Student: Here is the target, a Helicobacter DUF1353 domain-containing protein: MSTFTTPLKGEILDNGNLLVTEEFDYYREANNDEVIRVPCGFESDFASVPFVFRIFVSPIGRHSKPAVLHDYLCERYHLGEVSRDYCDEVFNEAMKVKGVRAYHRIILFSGVRVYAYYLRVKNMIKERR

And here is the starting minibinder: MPKLTKEELKEFVKRQVKDAKETIEKYGDEDEENLEEILILALAYMIQTILKGLNPFSLEEILEMVREAFKE

A model of the two together, with the target as the first chain:
């Protein structure tokens, strides 16, 4: 019953990011009828699909709309609006709705965590100077 | 630019394996087979590729670290 109702429509920019050209909604079955709207104009850098994951799957596929949704929610997390656990829970849920298999979902989560660690180490080195 | 020591990389690997096991428990499907084996290979590849500038160790060395961590 969790579902997307409209396709992902966007423009691939010269920098490789996706610009969402029409808003889309994700409807959660969590019995509170929660709706998450990704707005037109949101620019996704595909942080939720690390470059190394592309060895295992196409950069665009069943995971693309969930990944754009997750990128949007992570932005909300950085603004203090939602928790990281919420973002990951919705990401997994949405990928299941799109038929993404468990091993692909686990690889995506692991890749995001490895990349986040790399960024933290890089920033810590920069800040200690 | 400082490189990771072997001990630092081992600790990072142990953390990633722990997180992956928890993710499998929380979000894994029962009908997916060989998930651990696939994840071992994927983790080693991702660690080598993403941490390239910080990592002086070979893919084989990283694979060994990942495999050892999964035994725990």
């Amino acid at each position: 019953m969790s579902t997307f109702t409209t396709p992902l429509k966007g423009e691939i920019l010269d920098n490789g990011n996706l610009l969402v050209t029409e808003e889309f909604d994700y409807y959660r079955e969590a019995n509170n009828d929660e709706v998450i709207r990704v707005p037109c104009g949101f620019e996704s850098d595909f942080a939720s699909v690390p470059f190394v994951f592309r060895i295992f799957v196409s950069p665009i596929g069943r995971h693309s709309k969930p990944a754009v949704l997750h990128d949007y929610l992570c932005e909300r997390y950085h603004l203090g609006e939602v928790s990281r656990d919420y973002c990951d829970e919705v990401f997994n849920e949405a990928m299941k709705v799109k038929g993404v298999r468990a091993y692909h979902r686990i690889i995506l989560f692991s890749g995001v965590r490895v990349y986040a660690y790399y960024l933290r180490v890089k920033n810590m080195i920069k800040e200690r100077r | 630019m400082p490189k990771l020591t072997k001990e630092e990389l081992k600790e990072f690997v142990k953390r990633q394996v722990k997180d992956a096991k928890e993710t499998i428990e929380k979000y894994g499907d029962e009908d997916e087979e060989n998930l651990e084996e696939i994840l071992i290979l994927a983790l080693a590849y991702m660690i080598q590729t993403i941490l390239k500038g910080l990592n002086p160790f070979s893919l084989e060395e990283i694979l060994e670290m990942v495999r050892e961590a999964f035994k725990e």

Where do they meet?

Tutor: The binder lays two helices across a mostly helical site, including the target's Phe51 to Val57 and Ala102 to Arg128, where hydrophobic side chains mix with arginines. All structures and binding effects here come from computation, not measurement. Each candidate is compared with the parent, the best design so far.

Student: Would M46Q count as an affinity-maturing edit?

Tutor: No, predicted affinity stays flat. The binder's Met46 lies against the target's Val52, Ile107, Ser110 and Gly111. Glutamine hydrogen-bonds to that serine and the backbone of Ile107 and Gly111, perhaps offsetting the cost of burying a polar group. The parent stays.

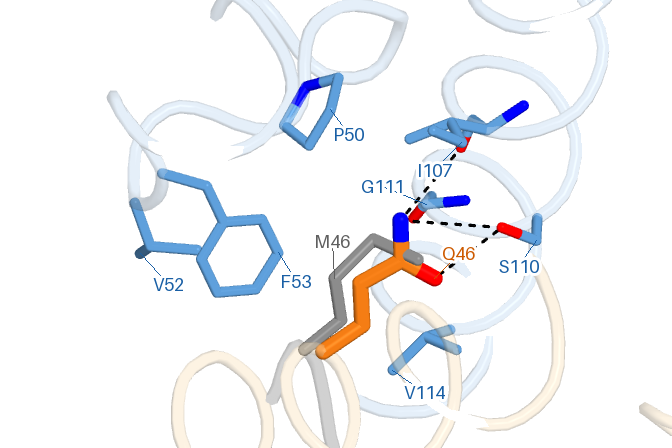
M46Q near the target's Ile107, Ser110 and Gly111, with the old side chain gray, the new one orange and target residues blue. Here and below, any dashes link polar atoms that lie close in one sampled model; the text counts only contacts that most of the models share.

Student: What's the binding verdict on F12W?

Tutor: Indifferent: no real change is predicted. The larger ring keeps the target's Val114 and Tyr117 and adds Tyr118, so there seems to be room but no reward. Phenylalanine stays.

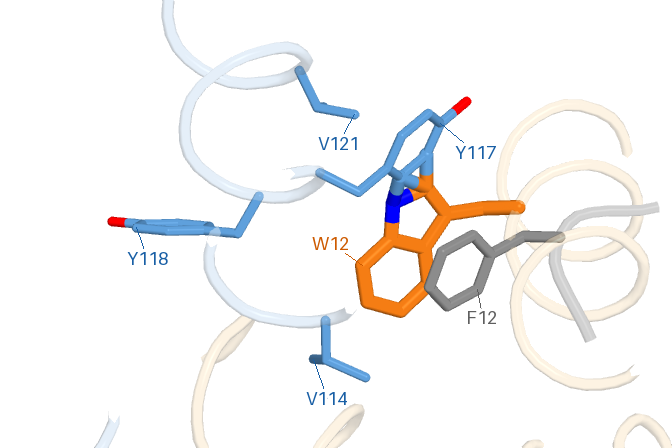
F12W beside the target's Val114, Tyr117 and Tyr118.

Student: Suppose L4M, R15H and D19E are present. Is this a poorer binder?

Tutor: No, a better one by prediction, and it becomes the parent. Met4 reaches the target's Ile125, and His15 meets its Tyr117, whereas arginine had no steady partner. Glu19, longer than aspartate, turns a simple contact with the target's Arg113 into a salt bridge. Any of these could contribute.

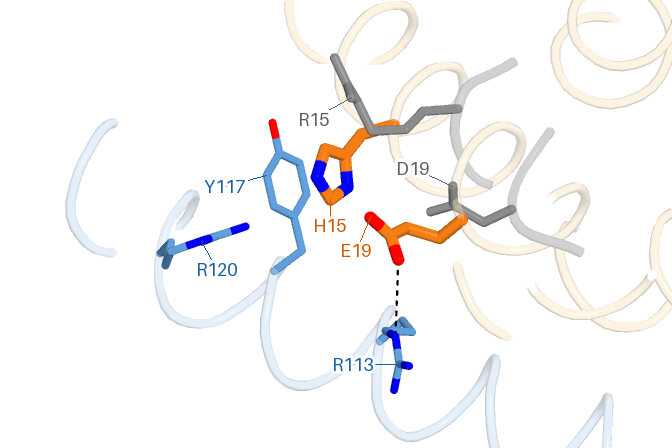
D19E and R15H with the target's Arg113, Tyr117 and Arg120.

Student: Do L41Y, M46Q and I50T together mature affinity?

Tutor: No, modelled affinity holds level, so none is kept. Binder position 41 has no steady contact either way. Gln46 trades some hydrophobic contact for hydrogen bonds to the target's Ser110 and Ile107 backbone, and Thr50 keeps isoleucine's neighbors on the target, Val114, Tyr115 and Tyr118.

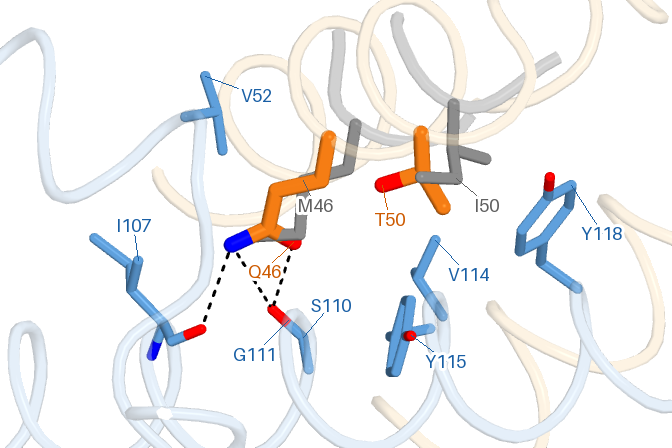
M46Q and I50T near the target's Ser110, Val114 and Tyr118.

Student: And the verdict on F12V, T23V and A42L?

Tutor: Strongly unfavorable: much weaker predicted binding. Val12 loses the target's Val114 and Tyr118, while Val23 and Leu42 actually gain neighbors. A gap left by the missing ring is a plausible cause, but these edits aren't separated. The parent stands.

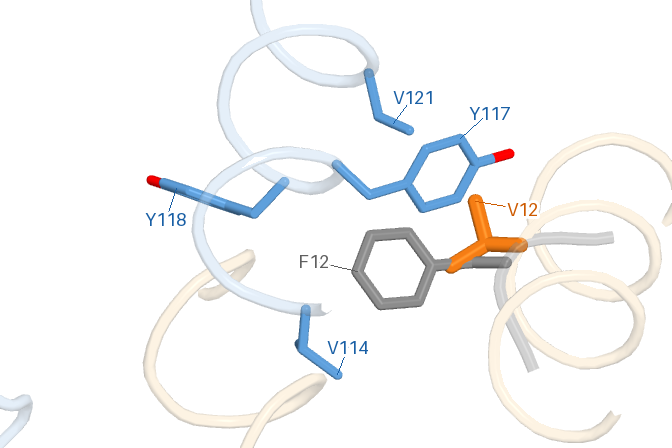
F12V among the target's Val114, Tyr117, Tyr118 and Val121.

Student: Would Y27F, L39I and A42I make a poorer binder?

Tutor: No, it's expected to be about as good, and the parent stays. Phe27 loses the hydroxyl's hydrogen bond to the target's Glu89 backbone but keeps the ring contacts, including Asn92 and Phe109. Ile39 still touches the target's Ile106, and Ile42 adds Ile107. That hydrogen bond looks dispensable.

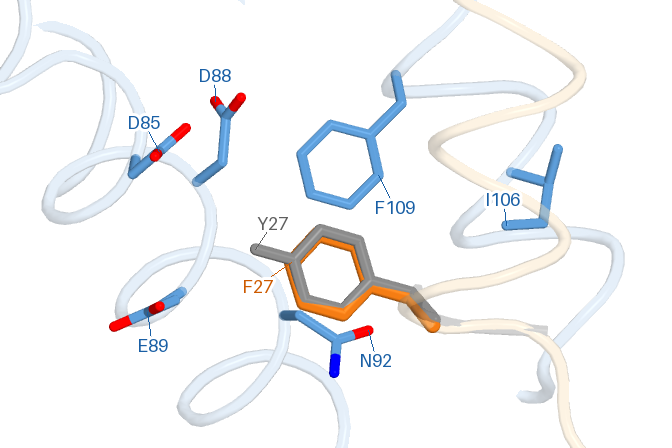
Y27F near the target's Glu89, Asn92 and Phe109.

Student: Is the combination of E8W, E19Q and G28D affinity-maturing?

Tutor: No, it erodes predicted affinity and is dropped. Trp8 and Gln19 give up salt bridges to the target's Arg128 and Arg113, respectively. New contacts from Trp8 to the target's Val121 and Asp28 to its Ile106 apparently don't compensate, though no single edit can be blamed.

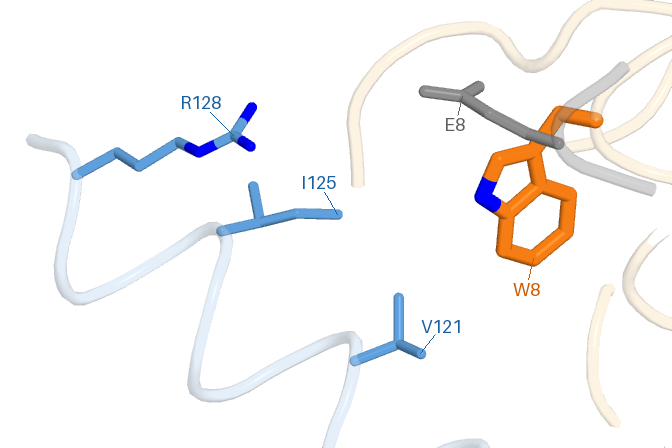
E8W with the target's Val121, Ile125 and Arg128.

Student: What's the verdict on I50T alone?

Tutor: Indifferent, with no real computed change. Threonine is branched like isoleucine and still meets the target's Val114, Tyr115 and Tyr118, so a smaller, more polar residue seems tolerated. The parent keeps isoleucine.

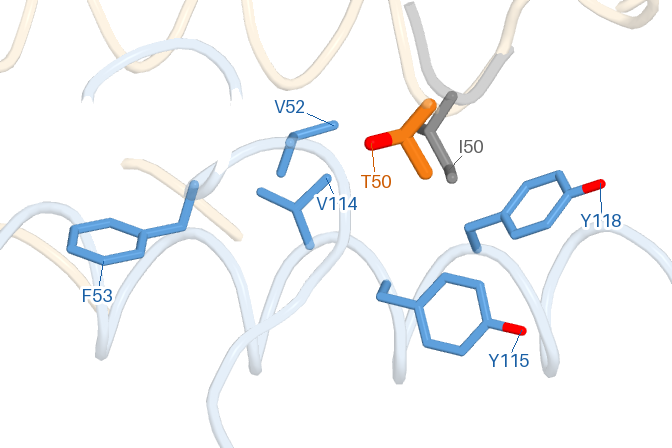
I50T beside the target's Val114, Tyr115 and Tyr118.

Student: Suppose we have Q16N, T23D and M46Q. Does binding suffer?

Tutor: No, it's predicted to improve, giving a new parent. Asn16 preserves glutamine's hydrogen bond to the target's Val114 backbone. Asp23 stays against its Phe109 and adds a salt bridge to Arg113, while Gln46 bonds to Ser110 and the Ile107 backbone. Since M46Q was neutral earlier, the new charge pair is an attractive explanation, though unproven.

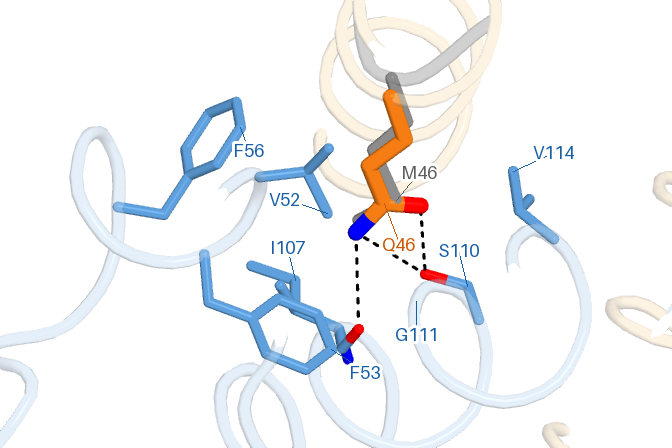
M46Q near the target's Ile107, Ser110 and Val114.

Student: Would V17A, I24L and I38Y mature affinity?

Tutor: No, it stays flat in the model. Binder position 17 has no steady partner, Leu24 settles against the target's Ile106, and Tyr38 meets the same Tyr103 and Ile107 as isoleucine. Hydrogen bonds to the target's Val114 and Arg105 disappear, while a salt bridge to its Arg101 appears. Nothing carries forward.

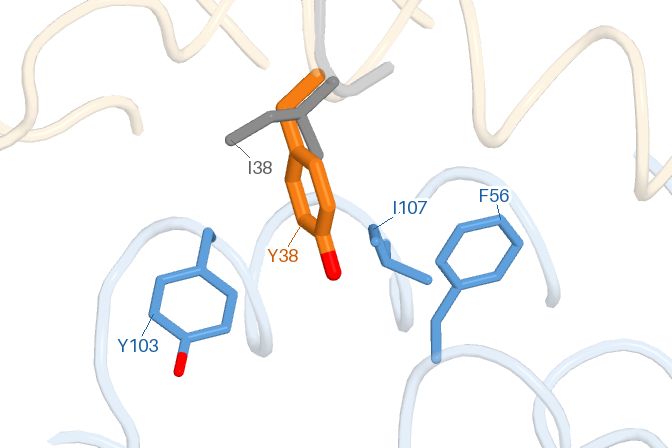
I38Y with the target's Tyr103 and Ile107.

Student: How do you judge M4F, D23E and T49V?

Tutor: Unfavorable: weaker predicted binding, so the parent stays. Phe4 adds the target's Val121, Glu23 retains the bridge to its Arg113, and Val49 loses its Phe51. The binder's Asn16 also loses its backbone partner. These mixed shifts don't identify a cause.

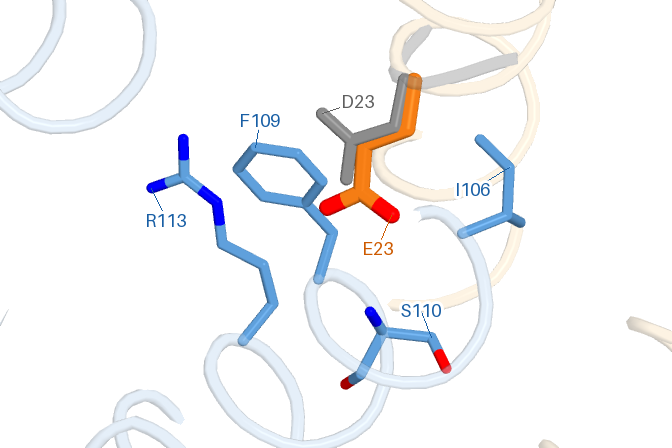
D23E near the target's Phe109 and Arg113.

Student: With I38F, L41K and L51F, is the binder poorer?

Tutor: No, about as good by prediction, and the parent is unchanged. Phe38 loses the target's Tyr103 and Ile107, and Lys41, like leucine, only grazes its Phe56. The binder's Phe51 adds the target's Val121 to Tyr118. These effects may cancel, or each may be small.

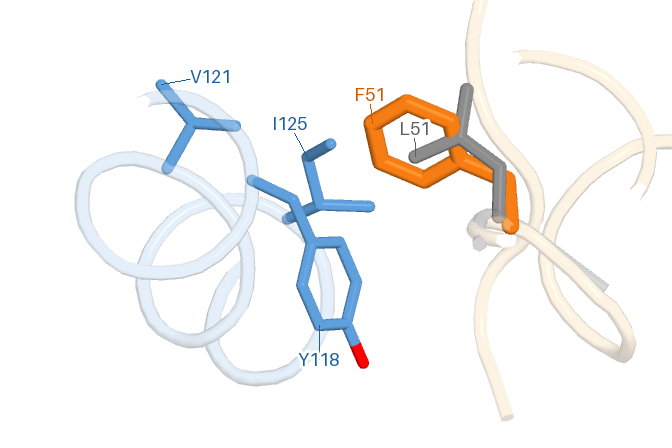
L51F with the target's Tyr118, Val121 and Ile125.

Student: Does E22R mature affinity?

Tutor: No, computed affinity stays flat. Neither side chain has steady target contact, which probably explains why reversing the charge matters so little. Glutamate stays.

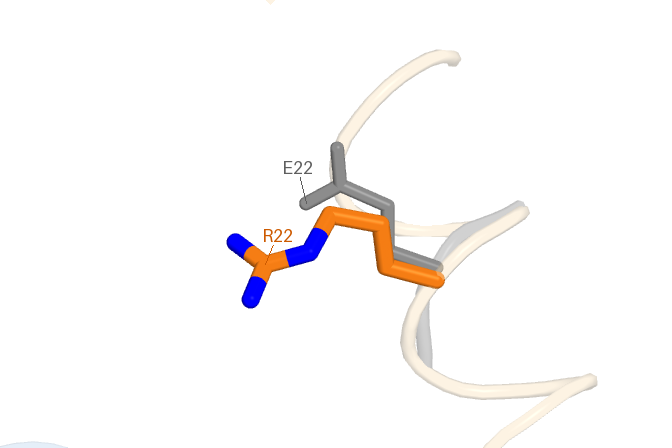
E22R, with no target residue close enough to draw.

Student: What's the verdict on E11Q, F12M and I38F?

Tutor: Indifferent, the predictions say, so none is kept. Binder position 11 only brushes the target's Tyr117 either way, and Phe38 again loses contact. Met12 keeps Tyr117 but drops the target's Val114, Tyr118 and Val121. The contacts don't explain this tolerance, but a ring at position 12 appears optional.

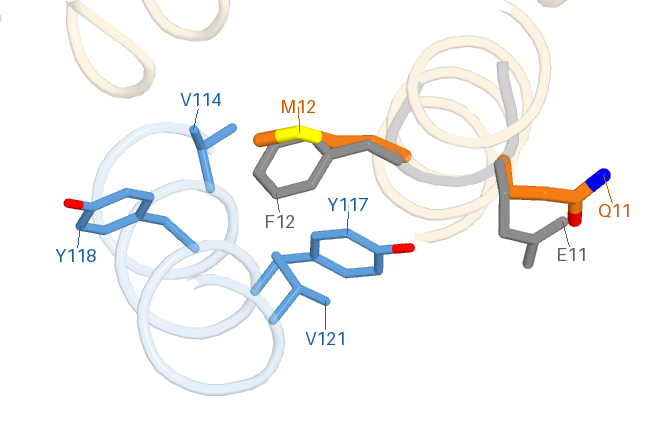
F12M and E11Q near the target's Val114, Tyr117, Tyr118 and Val121.

Student: Suppose H15L is present. Is that a poorer binder?

Tutor: Yes, it's predicted to be poorer, so histidine stays. Both residues touch the target's Tyr117. Histidine's flat, polar ring may suit that tyrosine better than leucine's branched hydrocarbon, though the contacts alone don't show why.

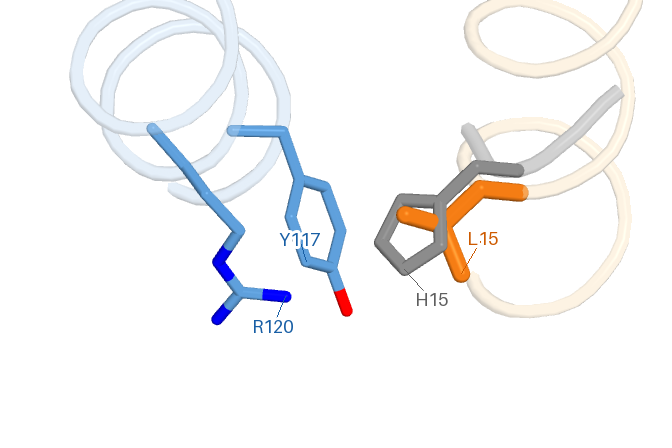
H15L beside the target's Tyr117 and Arg120.

Student: Would F12I, K26N and Y45M be affinity-maturing?

Tutor: No, they sharply erode predicted affinity and are discarded. Ile12 loses the target's Val114 and Tyr118, Asn26 loses a faint contact with its Asp85, and Met45 loses its Ile55. Valine and isoleucine at position 12 both accompany large losses, unlike methionine or tryptophan. Branching next to the backbone may fit this helix position poorly, but other edits cloud both cases.

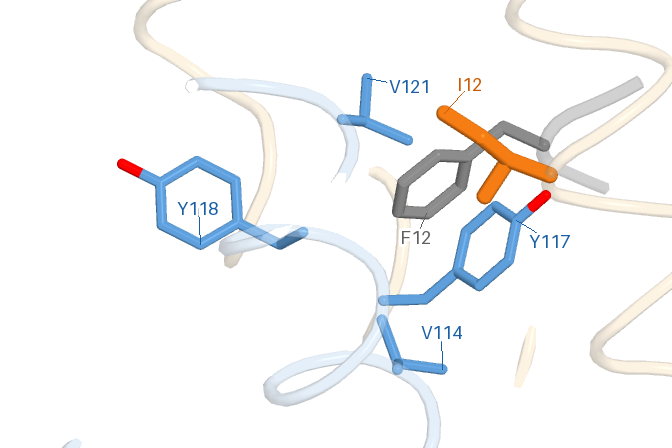
F12I among the target's Val114, Tyr117, Tyr118 and Val121.

Student: And the binding verdict on A42W?

Tutor: Favorable: stronger predicted binding, and a new parent. Alanine touches the target's Phe56 and Ile107, and tryptophan extends to Val52 and Val57 too. Its broad ring probably fills hydrophobic space that isoleucine, in a neutral candidate, did not. The gain comes even though the binder's Gln46 loses its bond to the target's Ile107 backbone.

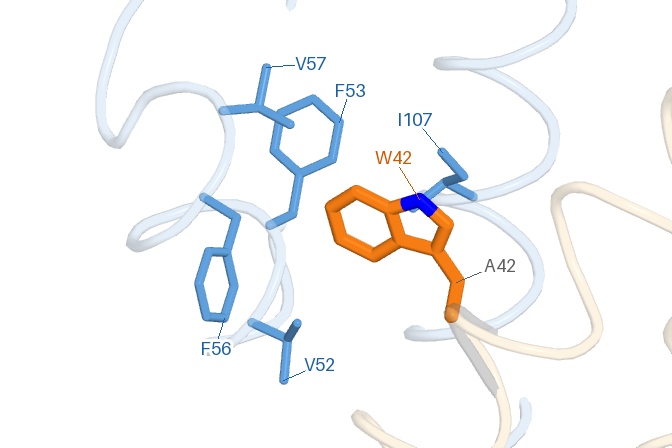
A42W among the target's Val52, Phe56, Val57 and Ile107.

Student: Would Y27E, Y45F and Q46H leave a poorer binder?

Tutor: Yes, a far poorer one in the model, so the parent stays. Glu27 gains a salt bridge to the target's Arg105 but loses the ring's contacts with Asp88, Asn92 and Phe109. Phe45 scarcely reaches the target's Val52, and His46 loses the Ser110 hydrogen bond. The binder's Asp23 and Asp29 also lose their salt bridges, suggesting a broad disturbance that can't be assigned to one edit.

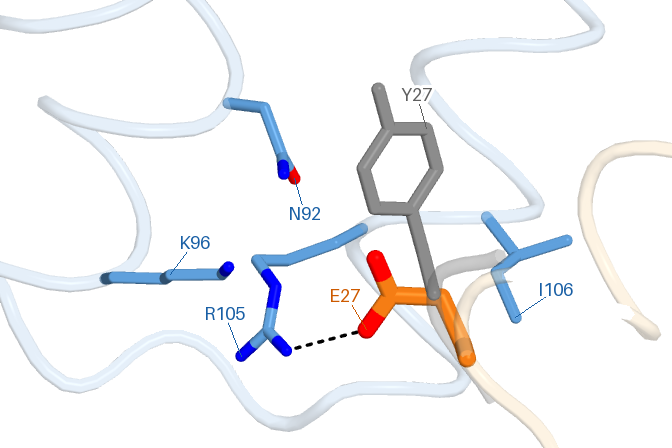
Y27E near the target's Asn92, Lys96, Arg105 and Ile106, with the old binder laid onto the new pose.

Student: Do D23T, W42A and I50T mature affinity?

Tutor: No, they erode predicted affinity and aren't kept. Thr23 gives up the bridge to the target's Arg113, and Ala42 retains only a faint contact with its Ile107. Thr50 still meets the target's Val114 and Tyr118. I50T was neutral alone, so undoing the other two earlier edits is the likelier cause.

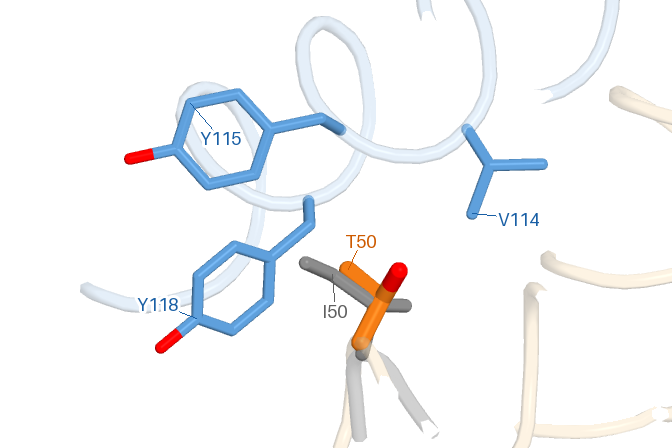
I50T next to the target's Val114, Tyr115 and Tyr118.

Student: Which design is best overall?

Tutor: The one carrying L4M, R15H, Q16N, D19E, T23D, A42W and M46Q. It is predicted to bind far better than the start, with a confidently modelled interface: MPKMTKEELKEFVKHNVKEAKEDIEKYGDEDEENLEEILILWLAYQIQTILKGLNPFSLEEILEMVREAFKE

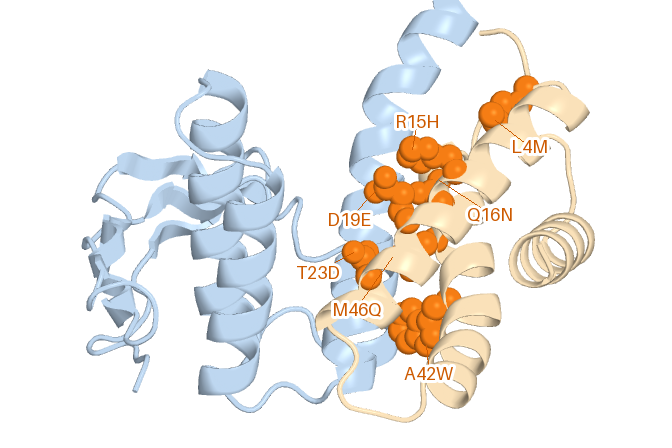
The final complex, with the target pale blue, the binder pale orange and side chains that differ from the start as orange spheres.

Student: So what does this target want from a binder?

Tutor: The predictions favor tryptophan at binder position 42, against the target's Val52, Phe56, Val57 and Ile107, and histidine over leucine at 15, beside its Tyr117. Single edits support both.

With less certainty, they favor acidic residues at binder positions 19 and 23 for the target's Arg113, and at 8 for its Arg128. They also favor an aromatic ring at 27, against the target's Phe109, and phenylalanine, tryptophan or methionine at 12, near its Tyr117. Binder position 46 accepts methionine or glutamine, 50 accepts isoleucine or threonine, and 22, 38 and 41 seem forgiving.

Avoid shrinking position 42 back to alanine, and be wary of valine or isoleucine at 12, removing the ring at 27, or neutralizing the acids that face those arginines.